# A minibinder at the surface of alkaline shock protein 23

Target, alkaline shock protein 23 from Paenibacillus (possibly a single domain): MNNQLQVNIGNILIAKEVIAKIIGIAIQETPGIAGVLAGKKSVSSKNFYKAVDIKLNQKEVEIGLRVIIMYGISLPEVSRLLQANVKKAVEEMTGLLVVNVSIDIAGLASKEDNI

Starting minibinder, 81 residues: SEEEPFTRRLKVAIEAALEQLKEQKKELKEAGGGDEELEKAVREQGKALLERFKRLRKRDSDPEKVDKPLKAYEKVVKELE

This is the structural model for those sequences.
């Protein structure tokens, strides 16, 4: 209990799980994202929140994502859109400051990969 | 889903916060109420998020879809007071 007080002052338990679920929805809403990786495995869209890396320091948030992007789409534009959507969603819903959204493009997906 | 993105995000945020606040309340009850600083921190965080969710609801084009989870969240905040 006492360790939880030190960890819980202002930002750890309440913010991370809420932040992660907000990020998961923001990813689902971003066109051009084919998937998100938790470690080596792609996760279903309902579980994107489990694949998000969050570092919370005082009122600042650093976010890390590993994504699969649809083939034939501008990688820089999709990456900027994803960063913007995630930052807006988190800051708007929580009032925290997102200081970084790091996107690791782990691969591309296409319709030919599904045939 | 066909919900507006703002409404969907707000509903998810409230539901996630509600689950976490319920768990924190359960942990406080199981600890026997002996940690005044933790209880105050949980109450203050709960109230701050409630006020933010109410402000965001005023901006929502379809606020009826968030009213059920928002009322549930407010109830838990009041129980901690």
């Amino acid at each position: 209990m006492n360790n939880q007080l030190q960890v819980n002052i202002g930002n750890i338990l309440i913010a991370k799980e809420v932040i992660a679920k907000i990020i998961g929805i923001a990813i689902q809403e971003t066109p051009g994202i084919a998937g998100v990786l938790a470690g080596k495995k792609s996760v279903s869209s309902k579980n994107f929140y489990k694949a998000v890396d969050i570092k919370l320091n005082q009122k600042e948030v650093e976010i890390g994502l590993r994504v699969i992007i649809m083939y034939g789409i501008s990688l820089p534009e999709v990456s900027r859109l994803l960063q913007a959507n995630v930052k807006k969603a988190v800051e708007e819903m929580t009032g925290l400051l997102v200081v970084n959204v790091s996107i690791d493009i782990a691969g591309l997906a296409s319709k030919e990969d599904n045939i | 889903s066909e919900e507006e993105p703002f409404t969907r995000r707000l509903k998810v945020a409230i539901e996630a916060a509600l689950e976490q606040l319920k768990e924190q309340k359960k942990e406080l009850k199981e600890a026997g109420g002996g940690d005044e600083e933790l209880e105050k921190a949980v109450r203050e965080q709960g109230k701050a998020l409630l006020e933010r969710f109410k402000r965001l609801r005023k901006r929502d084009s379809d606020p009826e879809k968030v009213d059920k989870p928002l009322k549930a969240y407010e109830k838990v905040v009041k129980e901690l007071e």

The site lay across two helical stretches of the target. Val18, Ile22, Ile25, Ala89 and Met93 formed a hydrophobic surface, flanked by acidic Glu29 and Glu92 and by a loop carrying Leu13 and Ile14. The binder met it with its first and second helices.

All structures and binding effects here were computed, and only experiments could confirm them. Each design was built on and compared with the baseline, the best design up to that point.

## The helical face and the neighboring loop

In the binder's first helix, V12W replaced a valine that rested on target Lys21 and Ile25. Predicted affinity decreased sharply. The tryptophan design had no reliable binding pose, suggesting that an indole ring was too large for the space between the helices.

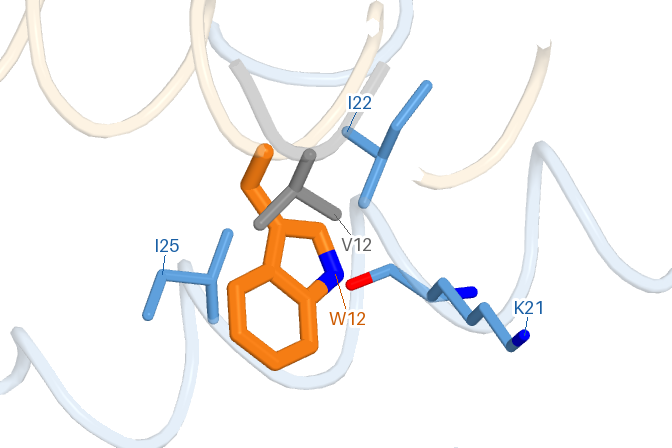
V12W beside target Lys21, Ile22 and Ile25, with the old side chain gray, the new one orange and target residues blue. The close-ups each come from a single predicted structure, whose polar contacts are dashed; the text follows the consensus of the predictions, so the two can differ.

The next design combined R9S and Q45Y. Binder Arg9 had formed a salt bridge with target Glu29 and lain against Ala89 and Met93, while binder Gln45 grazed target Ile14. The pair ranked far worse. Tyr45 packed against target Leu13 and Ile14, but Ser9 kept only faint contacts. Losing arginine's charge and reach was a likely cause, although neither replacement was tested alone.

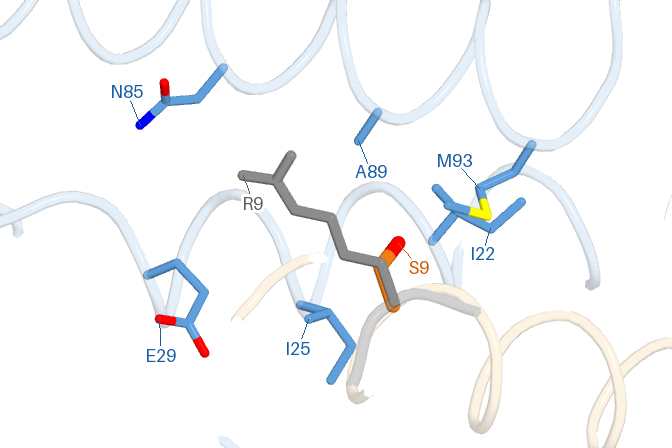
R9S among target Ile22, Ile25, Glu29, Ala89 and Met93.

L49K changed a leucine in the binder's second helix that contacted target Ile14. The calculation strongly disfavored it. Lys49 found no lasting partner, and binder Arg52 lost its hydrogen bond to the target Glu92 backbone. A charged amine probably suited these nonpolar surroundings poorly.

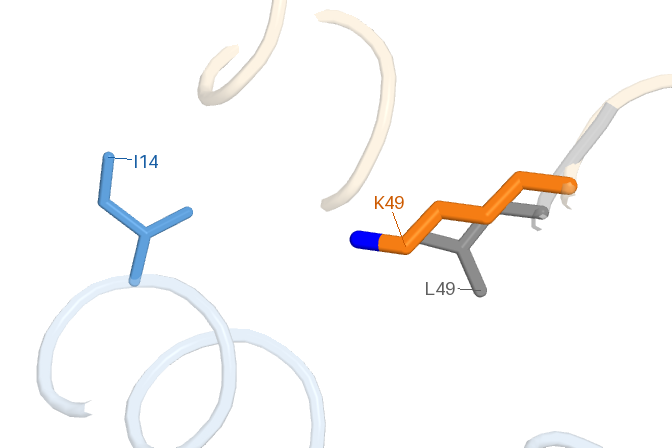
L49K next to target Ile14.

Earlier in that helix, L38V shortened a leucine that leaned on target Leu5. Predicted affinity was essentially unchanged, and the replacement was not kept. Val38 met target Val7 instead, and binder Arg52 gained a hydrogen bond to the target Glu91 backbone. One peripheral hydrophobic contact seemed as good as another.

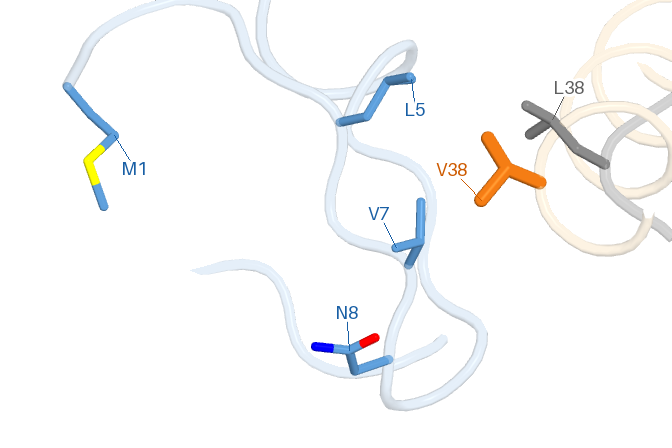
L38V near target Leu5 and Val7.

L10F and R59K altered binder Leu10, which touched target Met93, and binder Arg59, which paired with target Glu92. Together they were expected to reduce affinity. Phe10 still reached Met93, and binder Arg52 gained a hydrogen bond to the target Glu91 backbone, but Lys59 did not hold the salt bridge. Either the bulkier ring or the shorter lysine could have been responsible.

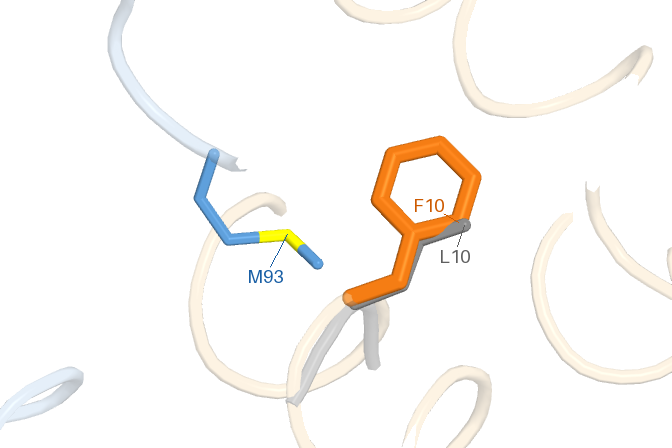
L10F beside target Met93.

## Around target Glu29 and Met93

R8A came with L38F. Binder Arg8 had covered target Ile25 and made a salt bridge to Glu29, while binder Leu38 met target Leu5. The design ranked about level with the baseline, which was retained. Both new residues only brushed the old partners, so those contacts appeared dispensable, unless the two changes offset each other.

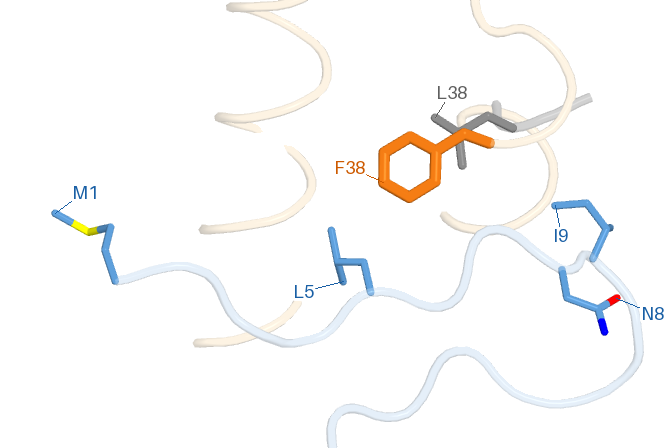
L38F near target Leu5, Asn8 and Ile9.

Another design joined R8H, at the same arginine beside target Ile25 and Glu29, with E37L, at a second-helix position lacking a stable contact. It ranked worse. His8 kept the Ile25 contact without the salt bridge, Leu37 grazed target Ile9, and binder Leu38 left target Leu5. The cost could not be assigned to either replacement.

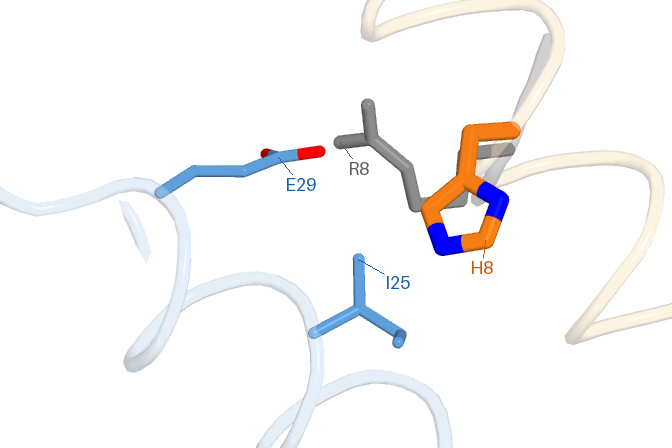
R8H beside target Ile25 and Glu29.

R8V and L49I put beta-branched residues where the binder had contacted target Ile25 and Glu29 through Arg8, and Ile14 through Leu49. Predicted affinity decreased. Val8 stayed on Ile25, Ile49 moved to target Ile12, and binder Arg9 gained a salt bridge to target Glu92. The lower helix propensity of both new residues may have contributed.

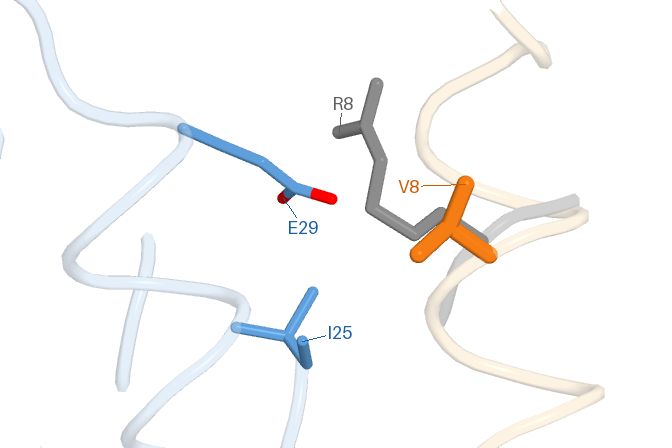
R8V with target Ile25 and Glu29.

L10I changed only the branching of the binder side chain resting on target Met93. The calculation disfavored it. Ile10 retained that contact, and binder Gln24 even gained a hydrogen bond to the target Leu13 backbone. The contacts did not explain the loss, though leucine's shape may have fitted better.

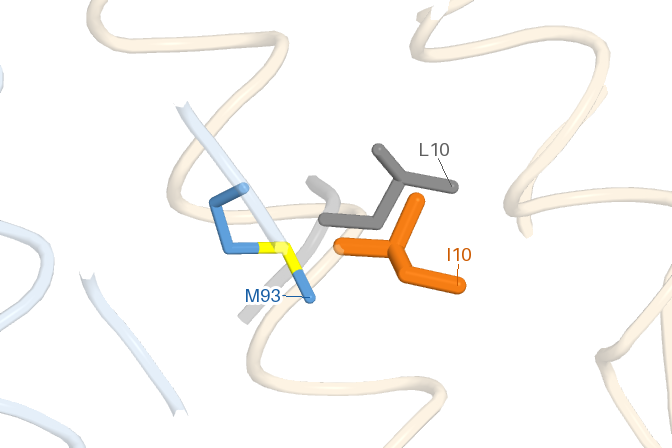
L10I next to target Met93.

R8Y, made alone, replaced the binder arginine spanning target Ile25 and Glu29. This was expected to hurt binding. Tyr8 packed against Ile25 without a salt bridge, and binder Leu38 lost target Leu5. Because the design containing Ala8 had held level, the missing charge was probably not the whole explanation.

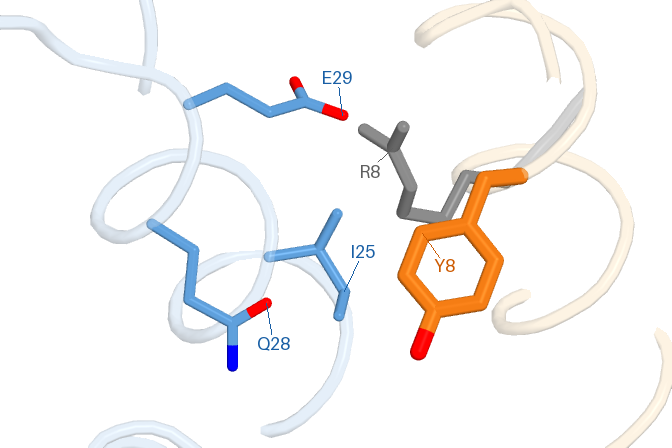
R8Y near target Ile25, Gln28 and Glu29.

## The hydrophobic center and nearby backbone groups

L10V was paired with Q20M. Binder Leu10 had touched target Met93, while binder Gln20 lay against target Ile14 and hydrogen-bonded to the Leu13 backbone. The combination ranked worse. Val10 stayed on Met93, and Met20 shifted to target Ala15 and Val18. Methionine could not replace the amide's hydrogen bond, but L10I suggested that branching at position 10 might also carry a cost.

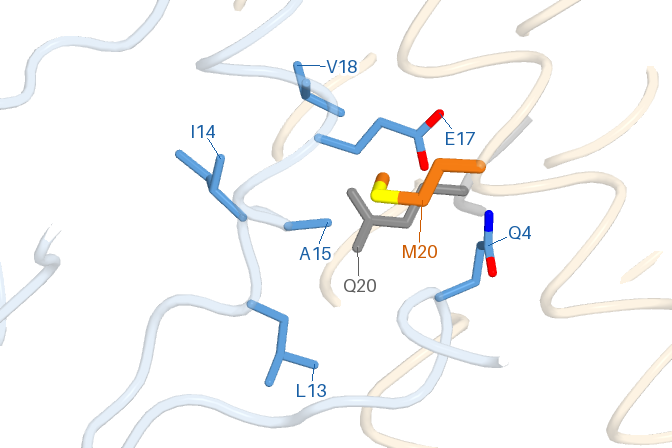
Q20M among target Leu13, Ile14, Ala15 and Val18.

D35T changed a binder loop residue with no persistent target contact, and the accompanying L49Q replaced the leucine on target Ile14. Predicted affinity fell. Thr35 remained unengaged, Gln49 only skimmed target Met93 and Thr94, and binder Arg52 lost its bond to the target Glu92 backbone. The resemblance to L49K pointed to polarity at position 49, without isolating it.

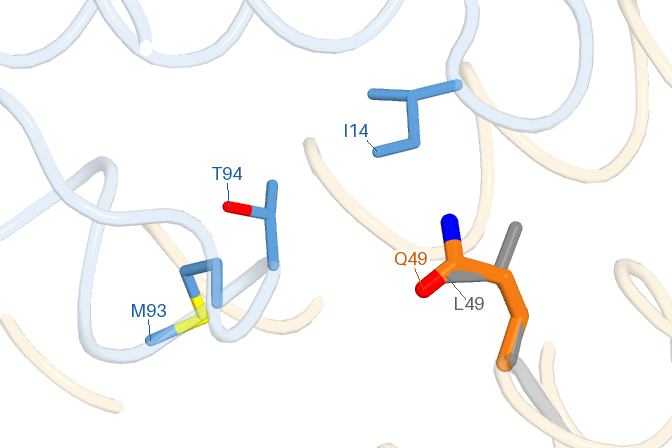
L49Q with target Ile14, Met93 and Thr94.

R9H replaced the binder arginine that paired with target Glu29 and stretched over Ala89 and Met93. It was disfavored by the calculation. His9 contacted target Ile25, Ala89 and Met93 and hydrogen-bonded to Glu29. A short, mostly neutral side chain seemed an incomplete substitute for a long, charged one.

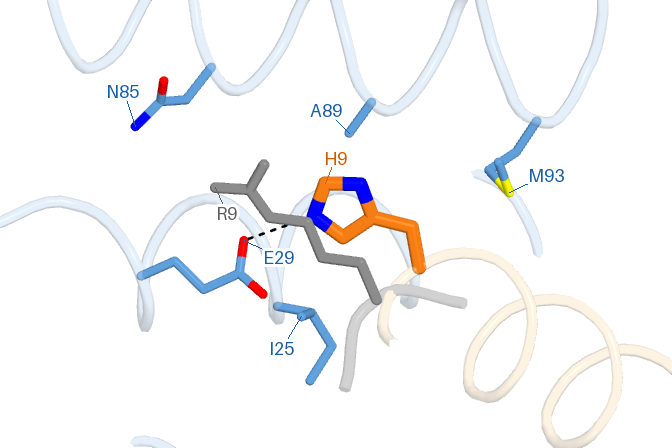
R9H among target Ile25, Glu29, Ala89 and Met93.

A17P altered an alanine in the binder's first helix that lightly touched target Val18. The design ranked far worse. Pro17 did pack against Val18, but proline lacks a backbone amide hydrogen and probably distorted the main binding helix.

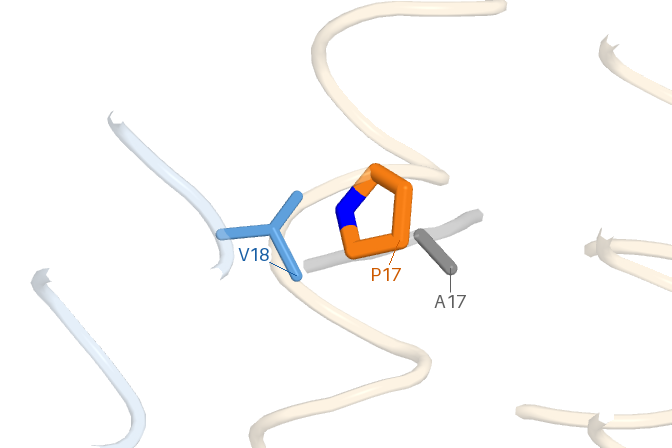
A17P beside target Val18.

One turn away, A13E replaced the binder alanine nestled against target Ile22 and Met93. Predicted affinity decreased greatly, and no dependable pose emerged. Glutamate likely brought both excess bulk and an unpaired charge into a tight hydrophobic space.

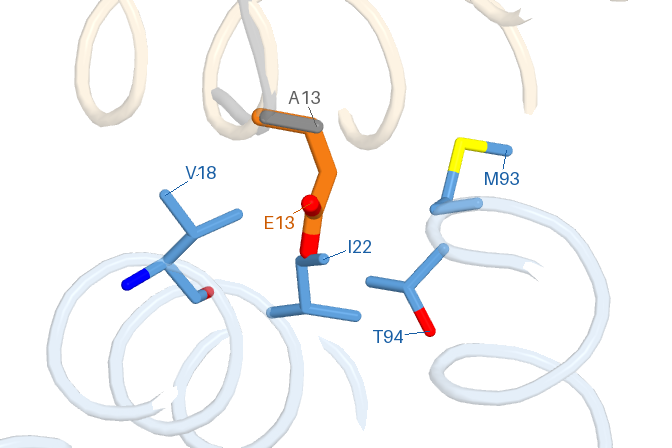
A13E laid onto the baseline pose, with target Val18, Ile22, Met93 and Thr94.

## The target's Ile14 patch and the interface rim

P5K and L49Y were made together. Binder Pro5, early in the first helix, had grazed target Glu29, and binder Leu49 had rested on target Ile14. The calculation favored this design, which became the baseline.

Lys5 packed against Glu29, whereas Tyr49 only brushed Ile14. Binder Glu2 gained a salt bridge to target Lys88, binder Arg8 moved its packing from target Ile25 to Glu29, and binder Leu38 left target Leu5. Removing a helical proline, adding charge near Glu29 or supplying an aromatic ring could each have helped.

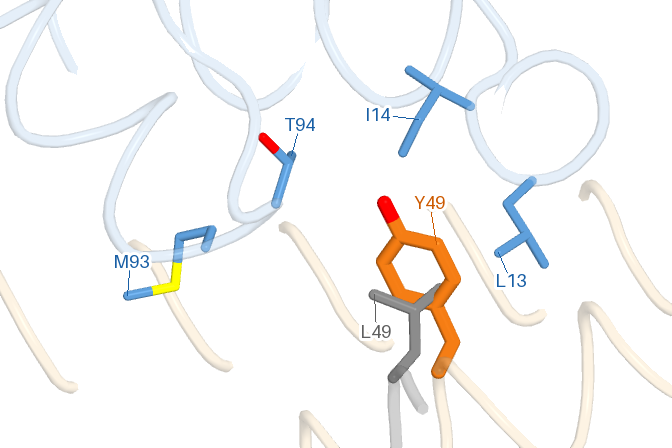
L49Y near target Leu13, Ile14, Met93 and Thr94.

On this baseline, A17F enlarged the binder alanine that just reached target Val18. Predicted affinity increased, and the replacement was carried forward with P5K and L49Y. Phe17 packed against target Ile14, Val18 and Thr94, and the pose shifted. Relative to the preceding baseline, binder Gln20 and Gln24 gained hydrogen bonds to the target Leu13 backbone, although binder Arg9 approached the like-charged target Lys88. The ring probably filled unused hydrophobic space while, unlike proline, preserving the helix.

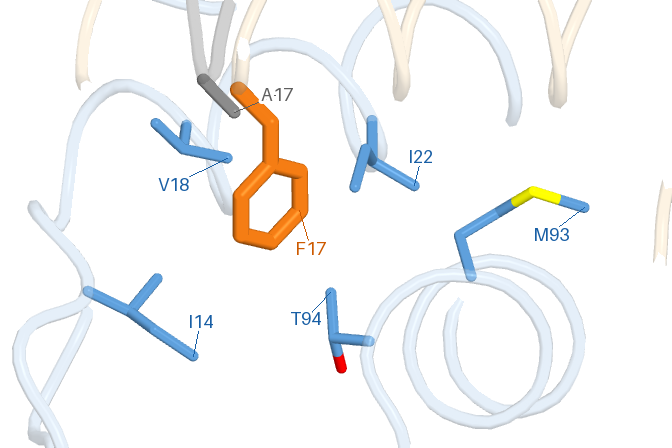
A17F among target Ile14, Val18, Ile22, Met93 and Thr94.

Farther along the binder's first helix, E27T replaced a glutamate in marginal contact with target Asn2. The ranking hardly moved, and the baseline stayed. Thr27 made an equally slight contact with target Met1, suggesting that this position contributed little.

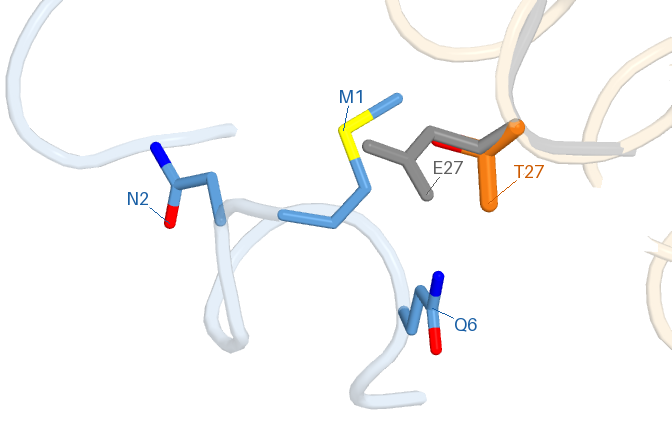
E27T near target Met1, Asn2 and Gln6.

F6Y added a hydroxyl to the binder ring that, in this baseline, lay on target Met93. It was expected neither to help nor to hurt, and was not adopted. Tyr6 packed against target Glu92 instead, apparently an even exchange.

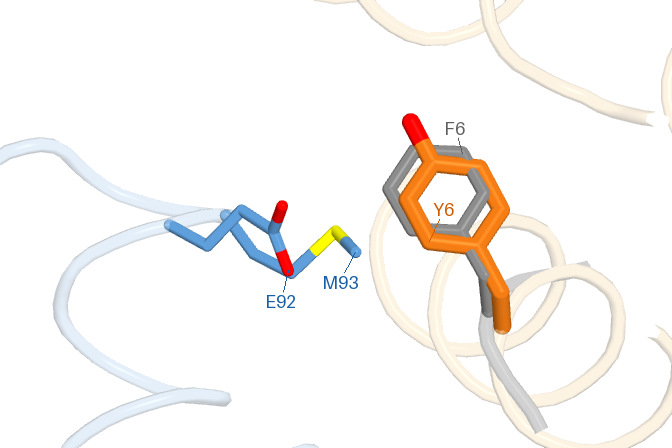
F6Y beside target Glu92 and Met93.

## The interface as a whole

The best design carried P5K, A17F and L49Y, and it ranked far better than the start. In its confidently predicted interface, binder Tyr49 packed against target Ile14 and Thr94 and hydrogen-bonded to the Thr94 backbone.

Final sequence: SEEEKFTRRLKVAIEAFLEQLKEQKKELKEAGGGDEELEKAVREQGKAYLERFKRLRKRDSDPEKVDKPLKAYEKVVKELE

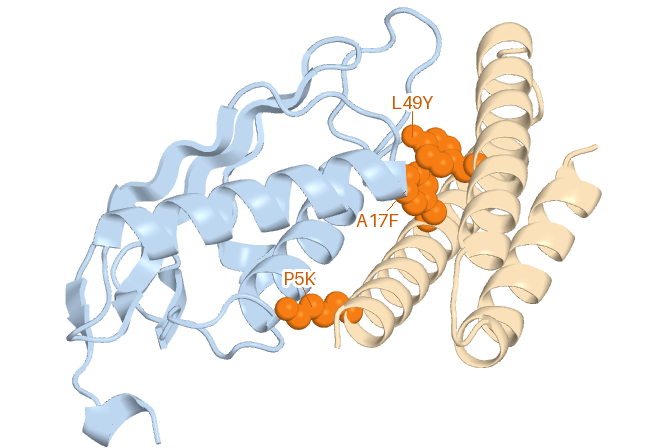
The final complex, with the target pale blue, the binder pale orange and the side chains from P5K, A17F and L49Y as orange spheres.

The predictions favored an intact first helix with side chains sized to the target's hydrophobic surface: small Val12 and Ala13, leucine at position 10, and a large phenylalanine at position 17. In the binder's second helix, position 49 did best with leucine or tyrosine, the latter tested only alongside Lys5.

Around this core, the favored design placed binder Lys5, Arg8 and Arg9 by target Glu29, with Arg9 apparently harder to replace than Arg8, and binder Arg59 by target Glu92. Binder Gln20, Gln24 and Gln45 hydrogen-bonded to the target Leu13 backbone, as binder Arg52 did to that of Glu91 and Glu92. Binder positions 6, 27 and 38 tolerated the replacements tried. The calculation argued most clearly against great bulk at position 12, glutamate at 13, proline at 17 and lysine at 49, and it also disfavored shortening Arg9.